Tuning a nanobody against Arabidopsis At1g01640

The target was the BTB/POZ domain-containing protein At1g01640 from Arabidopsis thaliana.

Target sequence: MTEAEQKAAFLGGLVVSFKEQMHTDVLVKPGEEAPPIPTHKAVLAARSKVFRNMLDSDECKTSPEESITLPDLSHDELKSLLEFLYSGNLKAPYNQYRSLYLAADKYDISYLQDVCRNHFIASLSSRNVLDILELASIPCDTILKDAAINHIVKHMEEVVVPMKYETFVQRNPDLSVEITRAYLRETKAKAKDHGAPLNGNTRPRIW

Starting nanobody, numbered sequentially along the chain: QVQLVESGGALVQPGGSLRLSCAASGFTFSDYSMRWYRQAPGKEREWVAGISSSGSTISYEDSVKGRFTISRDDARNTVYLQMNSLKPEDTAVYYCAAKTYFGRFDYWGQGTQVTVSS

A model of the two together, with the target as the first chain:
């Protein structure tokens, strides 16, 4: 076993403490009626300054048991989030990634946001790119937004011809302008490449 | 009831500075990311700047980077846009917006006019 594998196994004991509910000191409640999840304040506070502030609040300290509520997450999404805080590995099913991406921005968990963003970039397709672009606009994620717009520009006909695009434009007129401007920039770049002077081209020139 | 009220728009000479404010009420301000948009006459509205609910993620449209600074003061329920080195092309009505993370409903202000001319 490599040193890296030995360090990962050592840190994995924190995940066991979460799963086995060993010496937990706070309850985390989802947005639905479901059992609260016992958790460790130290882990929450170490991974998120937003959670640190929630734990220090009078609302947490005055509840019958010390608890914080994440009202926008389901029980399963909350469990995935909390496990990530211990392990640094996201093992959630793909249908949770939208909620986890948004929660990562809301609760200031930058590494979780990076993991989710990389998944969305890797999964870009003409079928999902408009949904991903709308998603990226919520946290003002310029990395994901630029990746989505670049995909749209490269597959413009596939994306803009279907009726789904008309609905997208009605909801997002500002984004539709950004798409159009990006397409024009790409079209002008291609025109300049095809209009380049021949005196420096690939055919035999004396120079 | 939800209100976003922009203020601070004025006529200013090129190279000048303005600070816009957007006062929010009727919702939990710290739960929302905040945005500035602008719309010049005869043009589509465009995004200018955004700041996350925690204040740690900030982003700008390329043409304003280095000139504009977005900030928020959660104690006053207010978002600001400091605009420096103003140019005639910055002339627009500036809108404040509050963006939900998990809902589909956003809140918008009515706008404040910024005019940059000699």

However plausible, the structures and binding effects described here were computed, not measured.

The first variant swapped T to S at position 100 and R to K at position 104, both in the binder's CDR3 loop. Predicted affinity rose, and this became the reference. Position 100 only grazed target I138 before and after, and position 104 had no lasting contact. Elsewhere, binder D31 gained a salt bridge to target K106, while binder R35 stopped resting against target C140. The bridge may have helped, but neither swap could be credited alone.

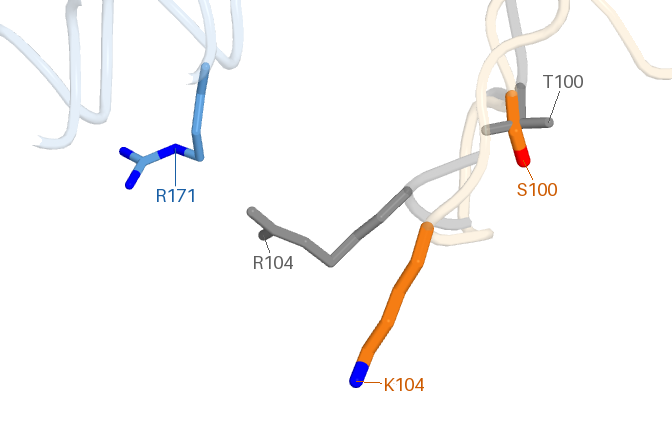
T to S at position 100 and R to K at position 104, with old side chains in gray, new ones in orange and target R171 in blue. Here and below, any dashes link polar atoms that lie close in one sampled model; a bond that most other predictions lack is treated as absent in the text.

Swapping K to G at position 104 left predicted affinity about the same, so the reference stayed. Neither residue held on to the target, suggesting that the lysine side chain was dispensable.

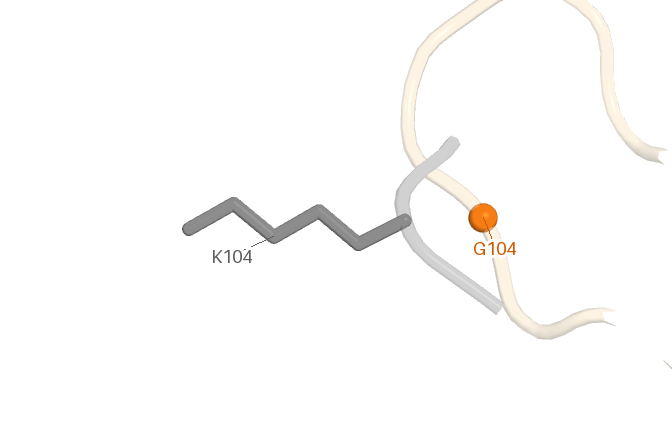
K to G at position 104, with no target residue close enough to draw.

The next variant combined S to V at position 33, in CDR1, with S to K at position 56, in CDR2. The predicted effect was neutral, and neither was kept. Valine lacks the hydroxyl that S33 used to hydrogen-bond to the backbone of target I138, and binder R35 lost its bond to that backbone too. K56 replaced serine's hydrogen bond to target D108 with a salt bridge and bonded to target S110. Gains and losses may have cancelled.

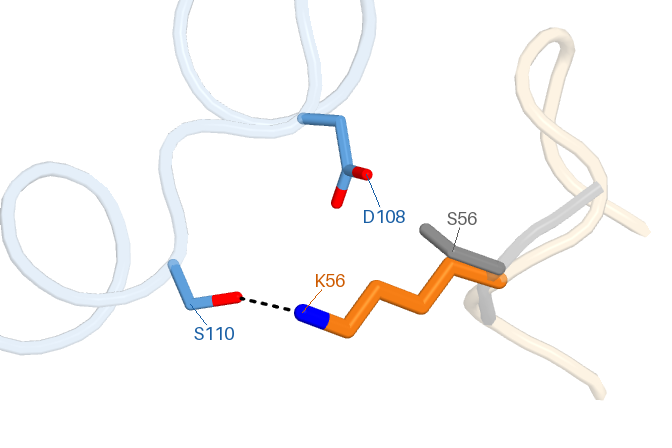
S to K at position 56, with target D108 and S110.

A swap of S to V at position 59, in CDR2, was predicted to weaken binding and was dropped. Serine had hydrogen-bonded to the backbone of target C140, whereas valine simply lay against C140 and T142. Nonpolar contact seemed a poor substitute for that bond, even with a new hydrogen bond between binder S56 and target K49.

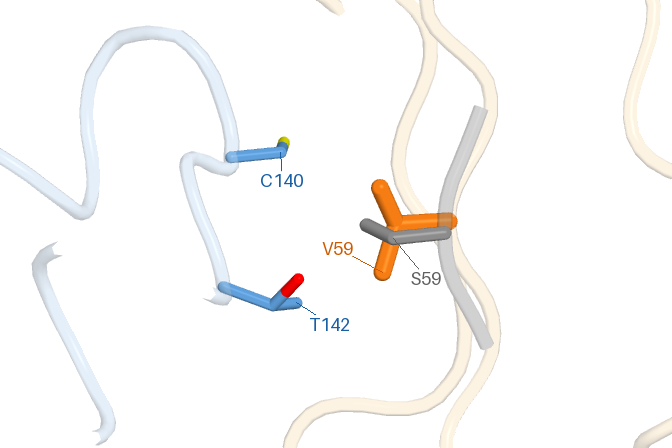
S to V at position 59, with target C140 and T142.

With G to R at position 103, in CDR3, predicted affinity hardly moved, and the reference stood. Neither residue engaged the target steadily. Elsewhere, binder R35 and W47 gained packing while binder S59 lost its bond to target C140, perhaps an even trade.

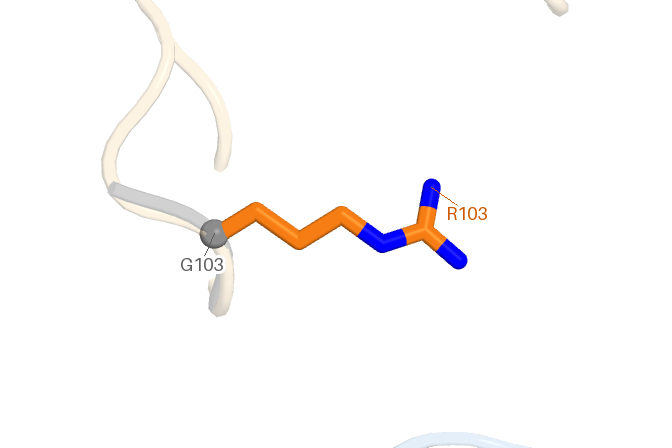
G to R at position 103, with no target residue near enough to show.

Pairing G to K at position 103 with K to G at position 104 was predicted to strengthen binding slightly, making this the new reference. Neither position had a steady partner before or after, so the contacts did not explain the gain. G104 alone had been neutral, which pointed to K103 or to the combination.

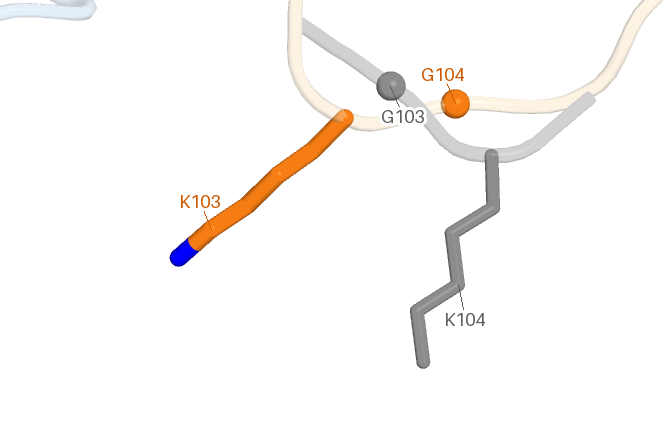
G to K at position 103 and K to G at position 104, with no target residue in drawing range.

Three swaps then came together: S to T at position 59, K to G at position 103 and G to R at position 104. Predicted affinity fell, and the variant was set aside. Threonine retained a hydroxyl, yet like valine it sat against target C140 and T142 without the backbone hydrogen bond. A branched side chain may fit poorly here. The CDR3 swaps, though still without steady contacts, restored the starting residues and could have shared the blame.

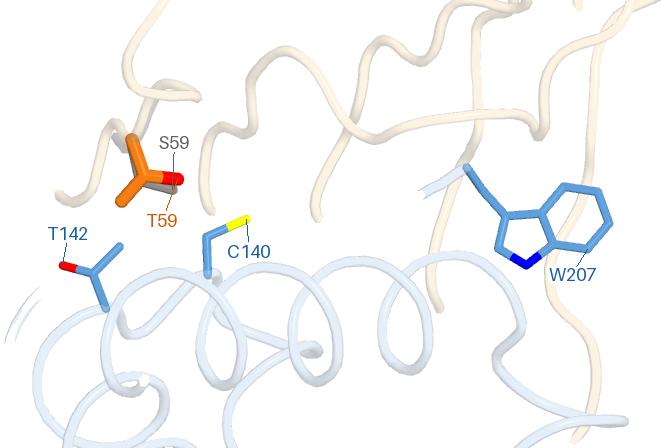
S to T at position 59, with target C140, T142 and W207.

Another variant joined S to V at position 33 with K to E at position 103. Its predicted effect was slightly positive, and both swaps were carried forward. V33 only brushed target I138, where serine had made a hydrogen bond, and position 103 remained unengaged. Binder S53 gained a hydrogen bond to the backbone of target K106. Against that, the salt bridge from binder D31 to K106 became simple packing, and binder Y37 and E46 lost their contacts with target D174 and R181, respectively. These mixed changes offered no clear explanation.

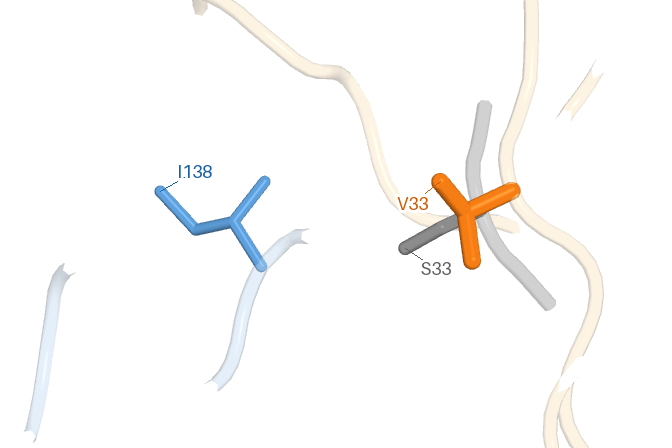
S to V at position 33, with target I138.

Swapping E to G at position 103 and G to H at position 104 made no appreciable difference to predicted affinity, and the reference was retained. Old and new residues alike lacked steady contacts. Binder S54 no longer leaned on target D108, at no evident cost.

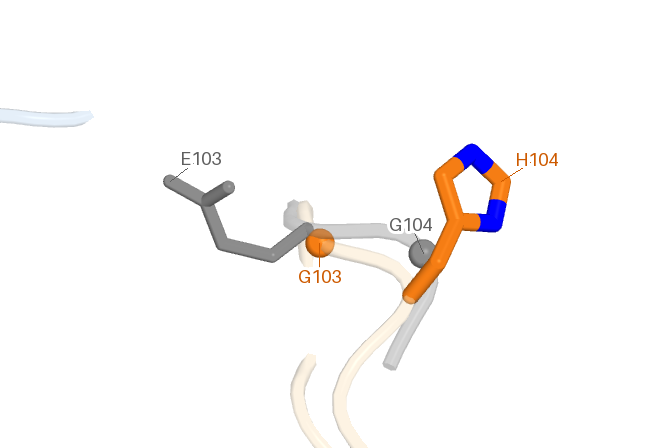
E to G at position 103 and G to H at position 104, with no target residue close enough to appear.

In CDR2, S to N at position 54 was predicted to destabilize the complex and was not kept. Serine had rested against target D108. The larger asparagine instead touched target V50 and hydrogen-bonded to the backbones of D105 and K106. Binder D31 and E46 recovered their salt bridges, but framework residue W47 lost its packing against target C140 and W207. Accommodating the amide may have shifted the binder, at a cost the extra polar contacts did not repay.

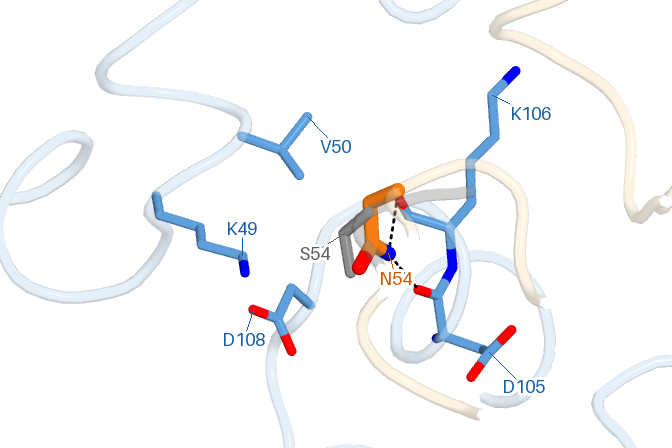
S to N at position 54, with target K49, V50, D105, K106 and D108.

With S to E at position 54, predicted affinity was far lower, and the reference again stayed. The binder could not be placed reliably on the target, so no new contacts could be read. Since serine had sat against target D108, a longer, negative side chain plausibly brought both crowding and charge repulsion.

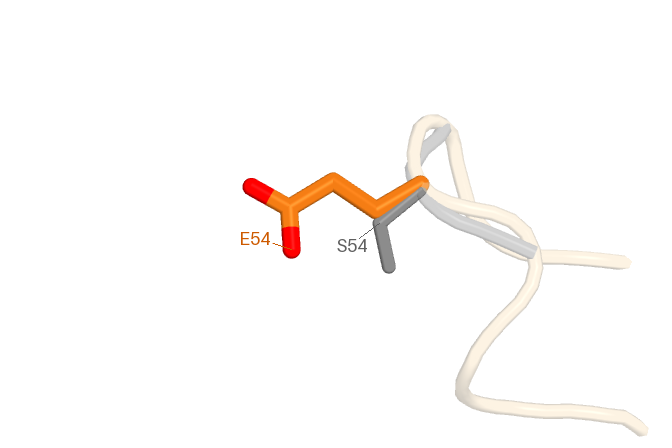
S to E at position 54, with the old binder laid onto the new pose and no target residue close enough to draw.

Tried alone, S to K at position 56 had an essentially neutral predicted effect and was not adopted. Lysine lay against target D108 without serine's hydrogen bond, and this time formed no salt bridge. Binder D31 and E46 regained their bridges, while W47 lost its packing against target C140 and W207. That same loss had accompanied N54, so it was unlikely to be the whole explanation there.

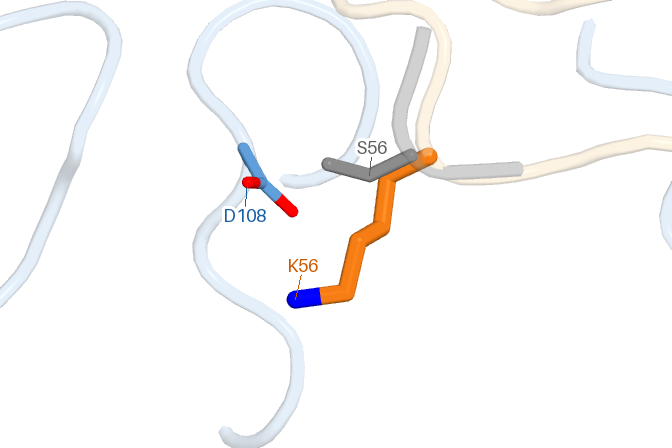
S to K at position 56, with target D108.

Back in CDR3, K to M at position 99 came with E to R at position 103. Predicted affinity held level, leaving the reference in place. Methionine gave up lysine's contact with target I138, and arginine only just reached target D72. Binder S53 lost its backbone bond, but new packing of binder R35 against I138 and a restored bridge from binder E46 to target R181 may have compensated.

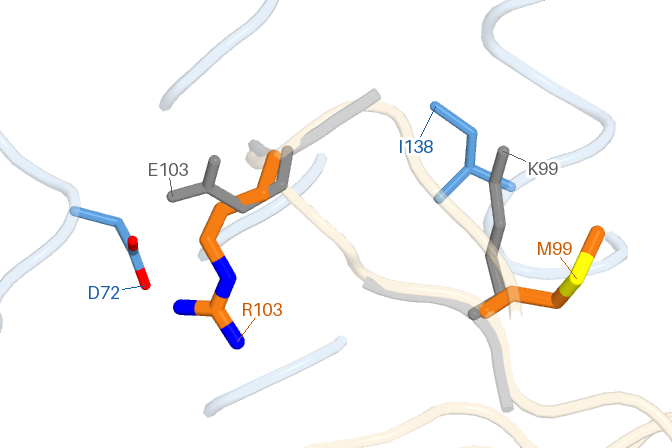
K to M at position 99 and E to R at position 103, with target D72 and I138.

The single swap of E to K at position 103 was predicted to stabilize the complex slightly, and it entered the reference. Neither residue contacted the target consistently, and binder D31 and S54 lost their packing against target K106 and D108, so the contacts did not account for the gain. A longer-range charge effect was possible, but charge alone seemed insufficient, since neither variant with arginine here had improved.

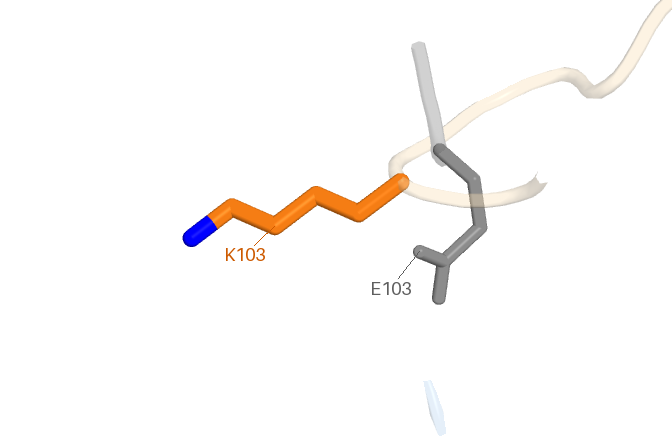
E to K at position 103, with no target residue near enough to draw.

That variant was the best overall, with predicted affinity far higher than at the start and a confidently modelled interface. It carried S to V at position 33, T to S at position 100, G to K at position 103 and R to G at position 104.

Final sequence: QVQLVESGGALVQPGGSLRLSCAASGFTFSDYVMRWYRQAPGKEREWVAGISSSGSTISYEDSVKGRFTISRDDARNTVYLQMNSLKPEDTAVYYCAAKSYFKGFDYWGQGTQVTVSS

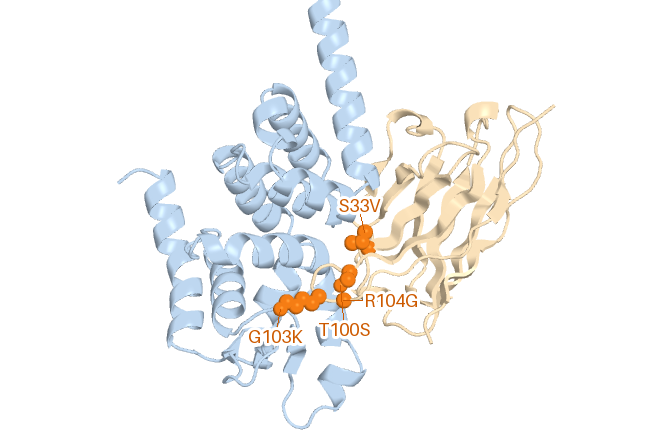
The whole final complex, with the target in pale blue, the binder in pale orange and side chains that differ from the start as orange spheres.

For this target, the predictions favored a binder that hydrogen-bonded to exposed backbone: binder R35 to target S137 and I138, S59 to C140, and S53 to K106. They also favored hydroxyls facing the target's acidic residues, with binder S56 at D108 and both T57 and Y101 at D105. Aromatic side chains supplied much of the packing, with binder W47 against target C140, Y101 against L102, D105 and K106, and F102 against D72, S99, L102 and A103. Binder K99 rested on target I138, and binder E46 paired with target R181. Most of these binder positions were never varied, so their importance was inferred from the modelled structure.

Among the positions tested, the predictions favored a small serine at 54 and 59. The things to avoid were larger residues at 54, especially acidic glutamate, and branched residues at 59 that gave up the backbone bond. Position 56 tolerated lysine, and 99 accepted methionine in a paired swap. The predicted gains came from swaps at 33, 100, 103 and 104, which ended with little or no direct contact, so the favored approach was to preserve the main contacts and vary the loop residues around them.